The target was an excisionase family protein from Aeromonas. The site on it was a largely helical surface interrupted by loops, mixing exposed hydrophobic side chains with charged ones. The binder was an antibody Fv.

Target sequence: MHQKVVVMERPSWVLPRVLGEMFGYTEKAISEKRKKGQLIEGVHYKLAPDGKYVYHWRRYEDWLTGTKN

Starting Fv: VH: QVQLVESGGGVVQPGRSLRLSCASSGFDFSSSNMHWVRQPPGKGLEWVAFITSYFGLQYYSDSVKGRFTISRDNSKNTVYLQMNSLRAEDTALYYCARQSVDFSGQKLDFYWGQGTLVTVSS VL: EIVLTQSPSSLSASVQDRVTITCRASQVINGELAWFQQKPGKAPKLLIYAADNLQSGVPSRFRGSGSGTDFTLTISSLQPEDFATYYCQQSQRVPRTFGGGTKVDIK

Co-folded model of the target and the binder:
């Protein structure tokens, strides 16, 4: 039987808890970055239909490392 | 009980390589971020490298980039530091550290091992 | 990279003194500043995370404060077990950086 060979795409948008686990921040720390204007809506985060914020982890990484500036 | 045990340190000549290991137990290794931090004898702390739990993303200080490689083996609960092209300034006590955020996402911890000594001398 | 300048580099104090250590960042930090204690021959221990959150098991005489570029660690009543070197660390940006340390000795 041939094993399914699927290119598994990483999820682009993650909940604050996952972003925090990924990079070592509390959910509060992440929300404070958003509220204080360090992150850009539509680029680093957006409000999902269920009323929860989601974050683009790769664009957040760019902000964190200074790679895109 | 959380435990981090570093090993693989020793005395080597400049230009040689060493591989450090950090064996861990007492926590969910696969969901933890892992760091290497070094301390030259009698001096302060210097962050070296970090590997994420998600996707194994690797980050390095400028002083080691291109020469050191951090890696992890979740099946062995172990993080590694491959150190190539060693220099005298790499002489230090090398600590492994676990970075975690609790399940609620509200508390942070940064727990250290006891270190393994690397001496690079001609 | 963000440079952290600790002051003083060392100090001597008596038991029950109030001790204040400062950490100044070369760039604004959104409170991503931790304090570590290191006793001779031992691994560092986390005291304070996110500028002002006391880690579990750390005595309440330790207090972190500050924002922007200026942060402080205060020990309200120094105890004999508080002889150590104290380091600040920022995690606002990669690479993470430490301050140079502050050694606290008893008089």
């Amino acid at each position: 039987m041939h094993q399914k060979v699927v290119v598994m795409e990483r999820p682009s948008w993650v909940l604050p808890r996952v972003l925090g686990e990924m990079f070592g921040y509390t959910e509060k720390a992440i929300s404070e970055k958003r509220k204080k204007g360090q992150l850009i809506e539509g680029v680093h985060y957006k409000l999902a239909p269920d009323g929860k914020y989601v974050y683009h982890w790769r664009r957040y990484e760019d902000w964190l490392t200074g790679t895109k500036n | 009980q959380v435990q981090l045990v570093e090993s693989g340190g020793g005395v080597v000549q400049p230009g040689r390589s060493l591989r450090l290991s950090c064996a861990s137990s007492g926590f969910d290794f696969s969901s933890s971020n892992m760091h290497w931090v070094r301390q030259p004898p009698g001096k302060g702390l210097e962050w070296v490298a970090f590997i994420t739990s998600y996707f194994g993303l690797q980050y390095y200080s400028d002083s080691v980039k291109g020469r050191f490689t951090i890696s992890r083996d979740n099946s062995k609960n172990t993080v590694y530091l491959q150190m190539n092209s060693l220099r005298a300034e790499d002489t230090a006590l090398y600590y492994c550290a676990r970075q975690s955020v609790d399940f609620s996402g509200q508390k942070l911890d940064f727990y250290w091992g006891q270190g393994t000594l690397v001496t690079v001398s001609s | 990279e963000i440079v952290l300048t600790q002051s003083p580099s060392s100090l001597s104090a008596s038991v029950q003194d109030r001790v204040t250590i400062t950490c100044r960042a070369s760039q604004v930090i959104n409170g991503e500043l931790a304090w570590f204690q290191q006793k001779p021959g031992k691994a560092p221990k986390l005291l304070i995370y996110a500028a002002d959150n006391l880690q579990s098991g750390v005595p309440s005489r330790f207090r972190g404060s500050g924002s922007g570029t200026d942060f402080t660690l205060t020990i309200s009543s120094l105890q004999p077990e508080d002889f150590a070197t104290y380091y600040c660390q920022q995690s606002q940006r990669v690479p993470r950086t430490f301050g140079g340390g502050t050694k606290v000795d008893i008089k």

All structures and binding outcomes here were computed, and none was measured. Binder residues carry HC or LC for the heavy or light chain, and residues without a prefix belong to the target. Numbering is sequential along each chain, not by an antibody scheme.

In the starting model, CDR-H2 lay against M22, W57 and E61, CDR-H3 followed the loop around G24 and Y25, and the light chain covered K33, Q38 and W63 to T65. Each variant was built on the current lead and compared with it.

The first variant combined HC F55V and LC R93K. The phenylalanine had rested on R10, M22 and W57, while the arginine lay against W63 and hydrogen-bonded its backbone. My read of the prediction was a probable loss in affinity, so the starting design stayed. No reliable pose emerged, though valine may have been too small to cover that patch.

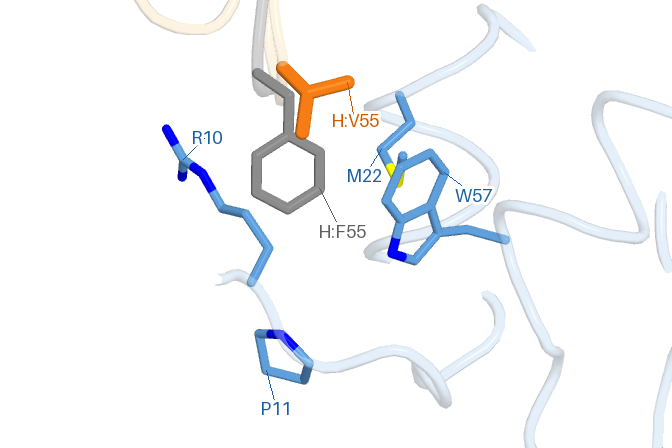
HC F55V beside R10, M22 and W57, with the old side chain gray, the new one orange and target residues blue. Only one of the repeated predictions is pictured each time, with dashes for its possible hydrogen bonds; the text counts only contacts that most of the models share.

HC Y54N and HC L57W replaced a tyrosine lying over V18, E21 and M22 and a leucine against W57. This variant was dropped, as it was predicted to bind worse. It could not be placed with confidence, so lost aromatic surface and crowding near W57 were only guesses.

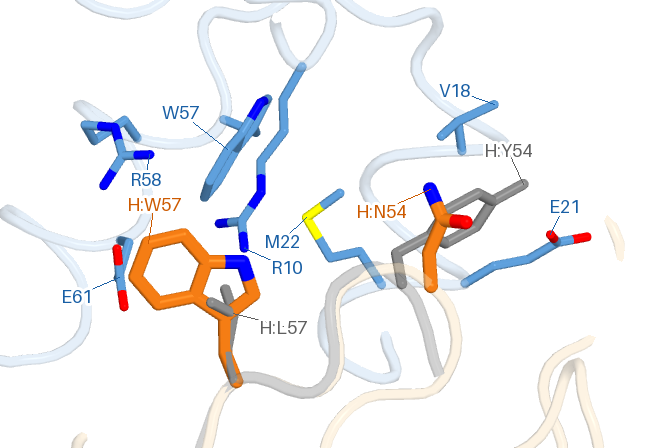
HC Y54N and HC L57W, laid onto the earlier design's pose, near V18, E21, M22 and W57.

Next, HC Q106D and LC S91I were examined. The glutamine had grazed T26, and the serine's backbone had hydrogen-bonded Y25. Predicted binding was enhanced, and this became the current lead. HC D106 settled against T26 and K28 and hydrogen-bonded the backbone of E27 and K28, while HC G105 lost its bond to E27. These target residues sat at the start of a helix, where free amide groups generally suit a carboxylate. LC I91 kept the backbone bond and added packing against Y25, so either substitution could have helped.

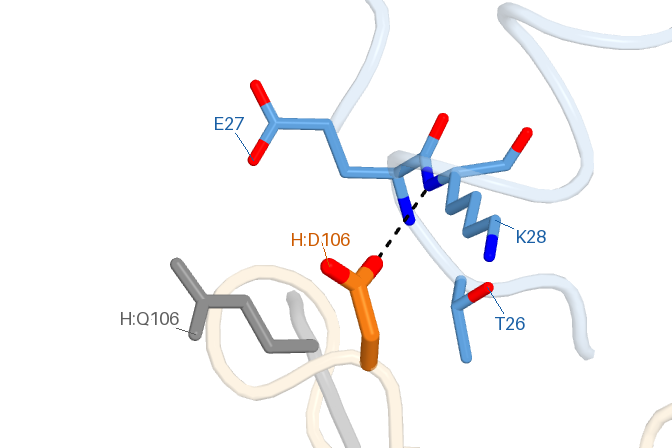
HC Q106D with T26, E27 and K28.

HC Y59E came with HC D102Y. The tyrosine had touched F23, E61 and T65 and hydrogen-bonded E61, whereas the aspartate only brushed T26. I read the prediction as a large loss in affinity, and neither substitution was kept. There was no dependable pose, but a carboxylate facing E61 would plausibly be repelled.

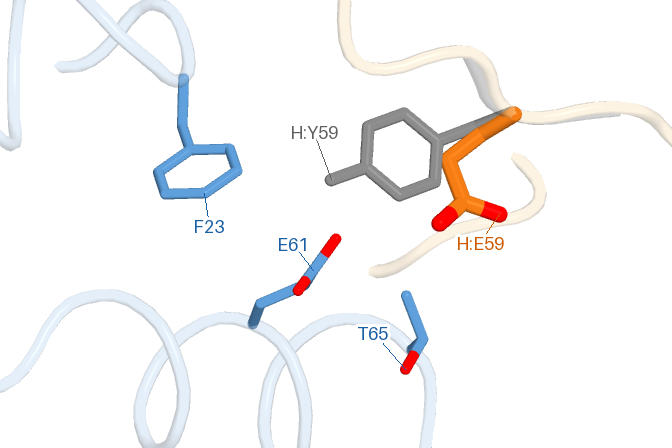
HC Y59E, laid onto the earlier design's pose, with F23, E61 and T65.

HC V101Y and HC D106N changed the valine against G24 and T26 and the aspartate at the helix start. The variant was discarded, with far worse predicted binding. Without a trustworthy pose, I could only suspect that tyrosine crowded the loop or that the aspartate's charge mattered.

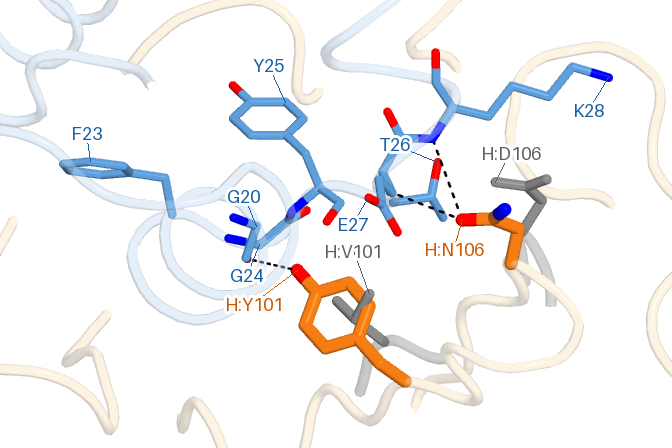
HC V101Y and HC D106N along the target stretch from F23 to K28.

HC L57Y and HC Y59W were then examined. Both old residues had contacted F23, with the leucine also reaching W57 and the tyrosine E61 and T65. Computed binding was greatly diminished, and the current lead stood. The pose was uncertain, though two enlarged neighbors may have overfilled the space.

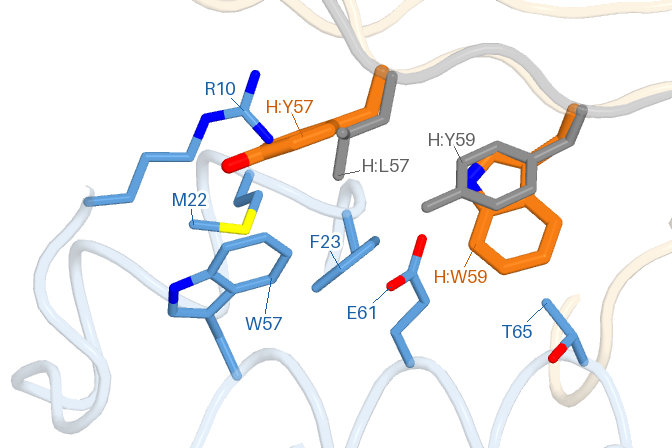
HC L57Y and HC Y59W, laid onto the earlier design's pose, near F23, W57, E61 and T65.

HC Q99H and LC Q92H replaced glutamines that had hydrogen-bonded the G24 backbone and Q38, respectively. My read was a large gain in predicted affinity, and both entered the current lead. HC H99 made no persistent contact, but LC H92 lay against K33 and W63 and bonded Y25 through its backbone. A flat ring suits a lysine's aliphatic stem and an indole, making LC H92 the likelier contributor, although it was not tested alone.

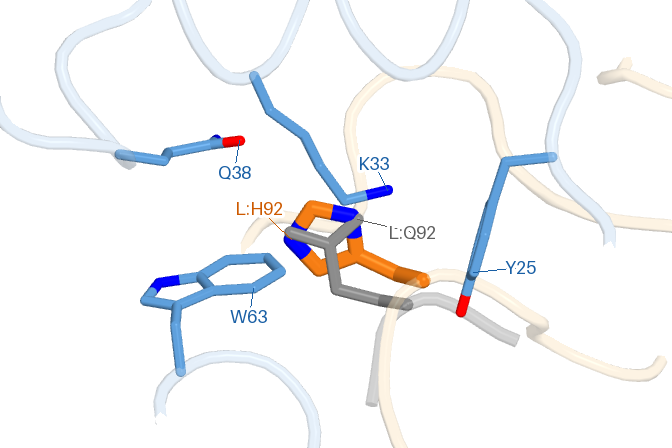
LC Q92H among Y25, K33, Q38 and W63.

HC K107S changed a lysine that skimmed T26, and LC H92Q took the ring away from K33 and W63. This variant was dropped, being predicted to bind far worse. LC Q92 regained its bond to Q38 and still met Y25 and W63, but no longer K33. With HC H99 still present, this strengthened the inference that the light-chain ring mattered more than the recovered hydrogen bond.

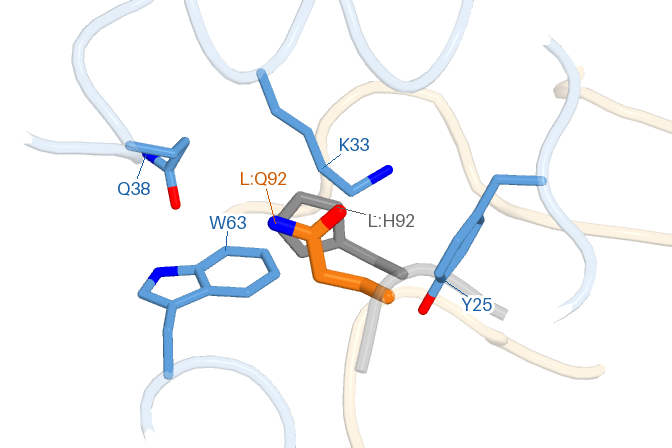
LC H92Q with Y25, K33, Q38 and W63.

LC H92K and LC V94Y were examined together, replacing the same histidine and a valine that sat on L64 and T65, bonded backbone to backbone with L64. Predicted binding fell sharply, and both were set aside. No convincing pose was found. Lysine might have been repelled by K33, or tyrosine might have disturbed the backbone pairing.

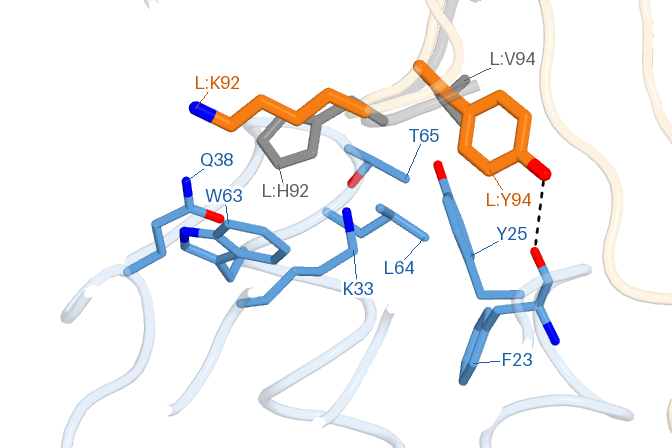
LC H92K and LC V94Y near K33, W63, L64 and T65.

HC N33S and LC N30D altered two asparagines, the first in glancing contact with E21 through G24 and the second hydrogen-bonded to Q38. I read this as a large predicted loss in affinity, leaving the current lead unchanged. The complex was too uncertain to inspect, and the modest old contacts did not explain so large a drop.

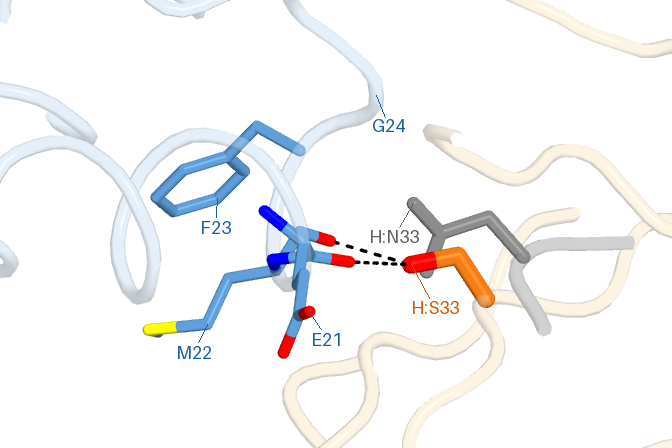
HC N33S beside E21, M22, F23 and G24.

LC E32D shortened a glutamate that touched A29 and formed a salt bridge with K33, while LC H92Y exchanged the ring against K33 and W63. The variant brought no real predicted gain or loss and was not adopted. The salt bridge survived, and LC Y92 kept the histidine's contacts while adding a bond to Q38. Either ring seemed able to serve there.

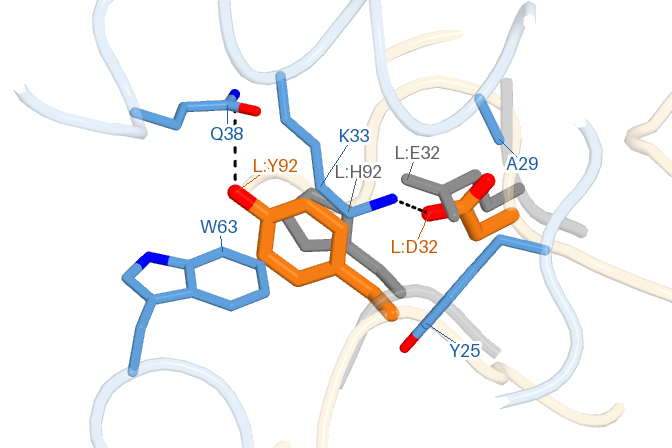
LC H92Y and LC E32D with Y25, A29, K33, Q38 and W63.

HC F55Y and LC R93S were examined next, at the ring over R10, M22 and W57 and the arginine holding W63. Modelled binding was much diminished, and the current lead remained. HC Y55 kept the same partners, whereas LC S93 lost W63 and touched L64 instead. That pointed toward the missing arginine, though a cost from the added hydroxyl could not be excluded.

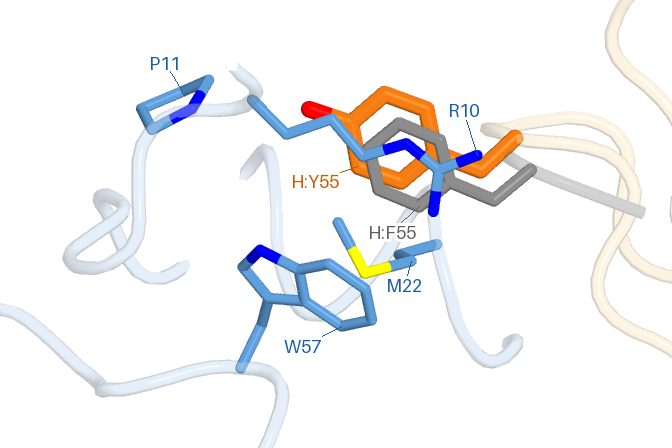
HC F55Y against R10, P11, M22 and W57.

HC G105I replaced a glycine that grazed T26 and E27, and LC R96I removed hydrogen bonds to Y25 and the F23 backbone. My read of the prediction was probably no real difference, so neither was carried forward. Neither isoleucine held a lasting contact. New contacts from HC H99 to G24 and HC V101 to T26 may have compensated.

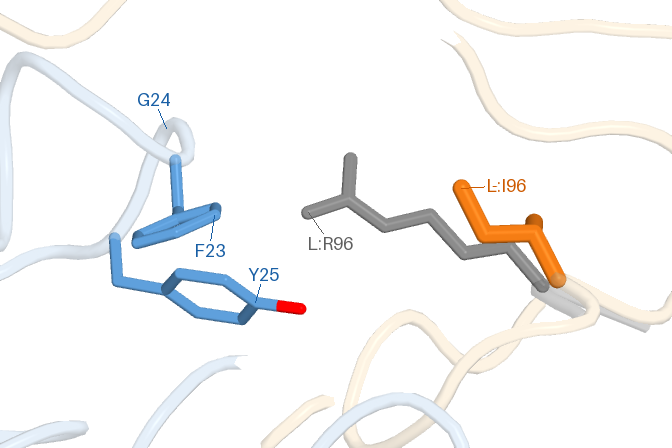
LC R96I near F23, G24 and Y25.

HC N33D and HC Y59T changed the asparagine skirting E21 through G24 and the tyrosine on E61 and T65. This variant was rejected, with far weaker predicted binding and no reliable pose. Aspartate may have been unwelcome near E21, and threonine was probably too short to stand in for tyrosine.

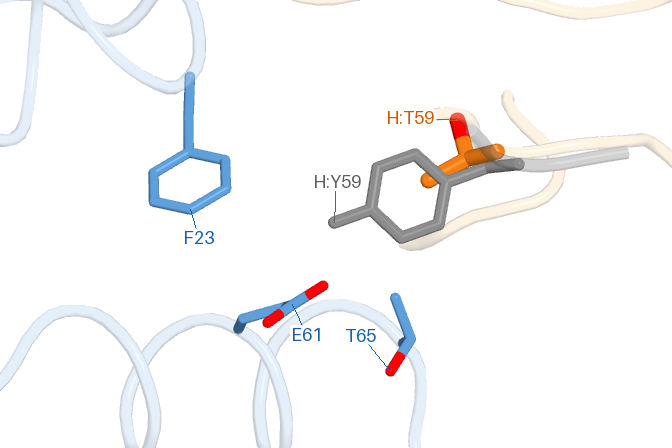
HC Y59T, laid onto the earlier design's pose, beside F23, E61 and T65.

HC N33F and HC F55W were examined at that same loosely engaged asparagine and the phenylalanine on R10, M22 and W57. Predicted binding was enhanced, and the pair joined the current lead. HC F33 now rested on F23 and G24, HC W55 retained its predecessor's partners, and HC F103 gained contact with R17. Fuller coverage of this hydrophobic surface was the likely reason, but the two contributions could not be separated.

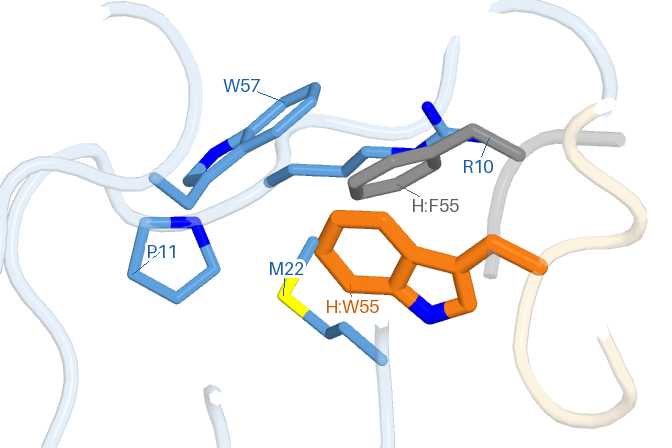
HC F55W with R10, P11, M22 and W57.

HC W55L and HC Y59R replaced that tryptophan and the tyrosine bonded to E61. I read a large loss in predicted affinity, and both aromatics stayed. HC L55 lost R10 and only brushed M22 and W57, while HC R59 kept contact with T65 and formed a salt bridge with E61. The new charge pair apparently could not make up for the lost aromatic packing.

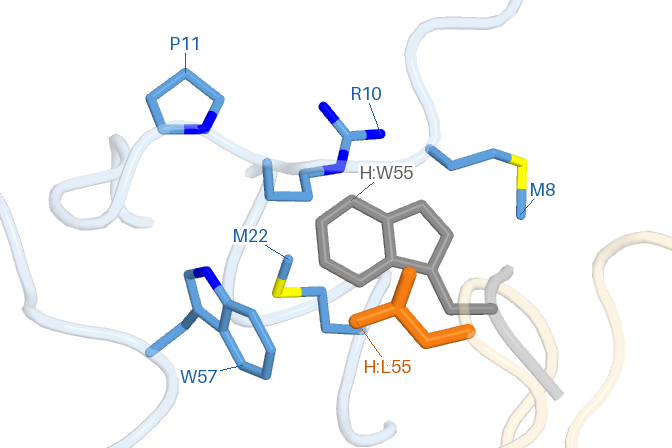
HC W55L near M8, R10, P11, M22 and W57.

HC T52S and HC K107R changed residues in light contact with M22 and T26, respectively. The variant showed neither gain nor loss in predicted binding and was not kept. The serine still skimmed M22 and the arginine found no steady partner, consistent with conservative changes at peripheral positions.

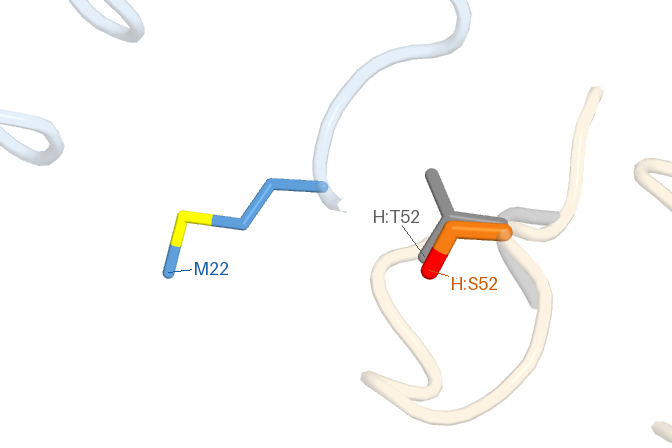
HC T52S beside M22.

The best design overall carried HC N33F, HC F55W, HC Q99H, HC Q106D, LC S91I and LC Q92H. It was predicted to bind far better than the start, with a confidently modelled interface.

Final Fv: VH: QVQLVESGGGVVQPGRSLRLSCASSGFDFSSSFMHWVRQPPGKGLEWVAFITSYWGLQYYSDSVKGRFTISRDNSKNTVYLQMNSLRAEDTALYYCARHSVDFSGDKLDFYWGQGTLVTVSS VL: EIVLTQSPSSLSASVQDRVTITCRASQVINGELAWFQQKPGKAPKLLIYAADNLQSGVPSRFRGSGSGTDFTLTISSLQPEDFATYYCQQIHRVPRTFGGGTKVDIK

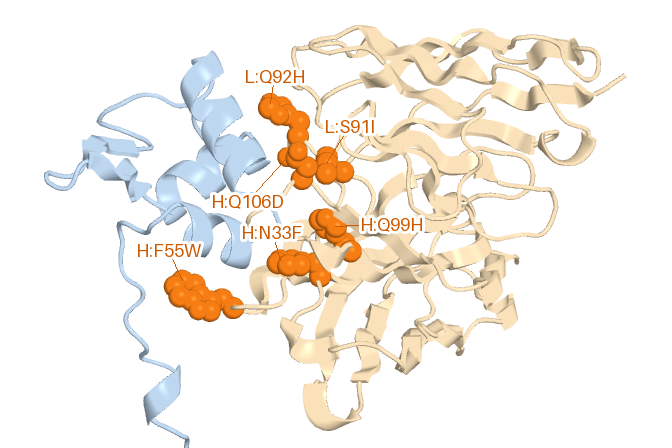
The whole final complex, with the target pale blue, the binder pale orange and side chains that differ from the start as orange spheres.

Because substitutions came in pairs, the preferences at single positions remained inferences. The predictions favored aromatic coverage: phenylalanine at HC 33 over F23 and G24, tryptophan at HC 55 over R10, M22 and W57, tyrosine at HC 59 against E61 and T65, and histidine or tyrosine at LC 92 against K33 and W63. Around these they favored aspartate at HC 106, which ended in a salt bridge with K28, an acid at LC 32 for K33, arginine at LC 93 for W63, and asparagine at LC 30 for Q38. Aliphatic residues at HC 57, HC 101, LC 91 and LC 94 completed the interface.

They disfavored variants that shrank HC 55, replaced HC Y59 or LC R93, put large rings at HC 57, HC 101 or LC 94, or set like charges beside E21, E61 or K33. An added hydrogen bond or salt bridge did not rescue predicted binding in variants that gave up a well-seated ring.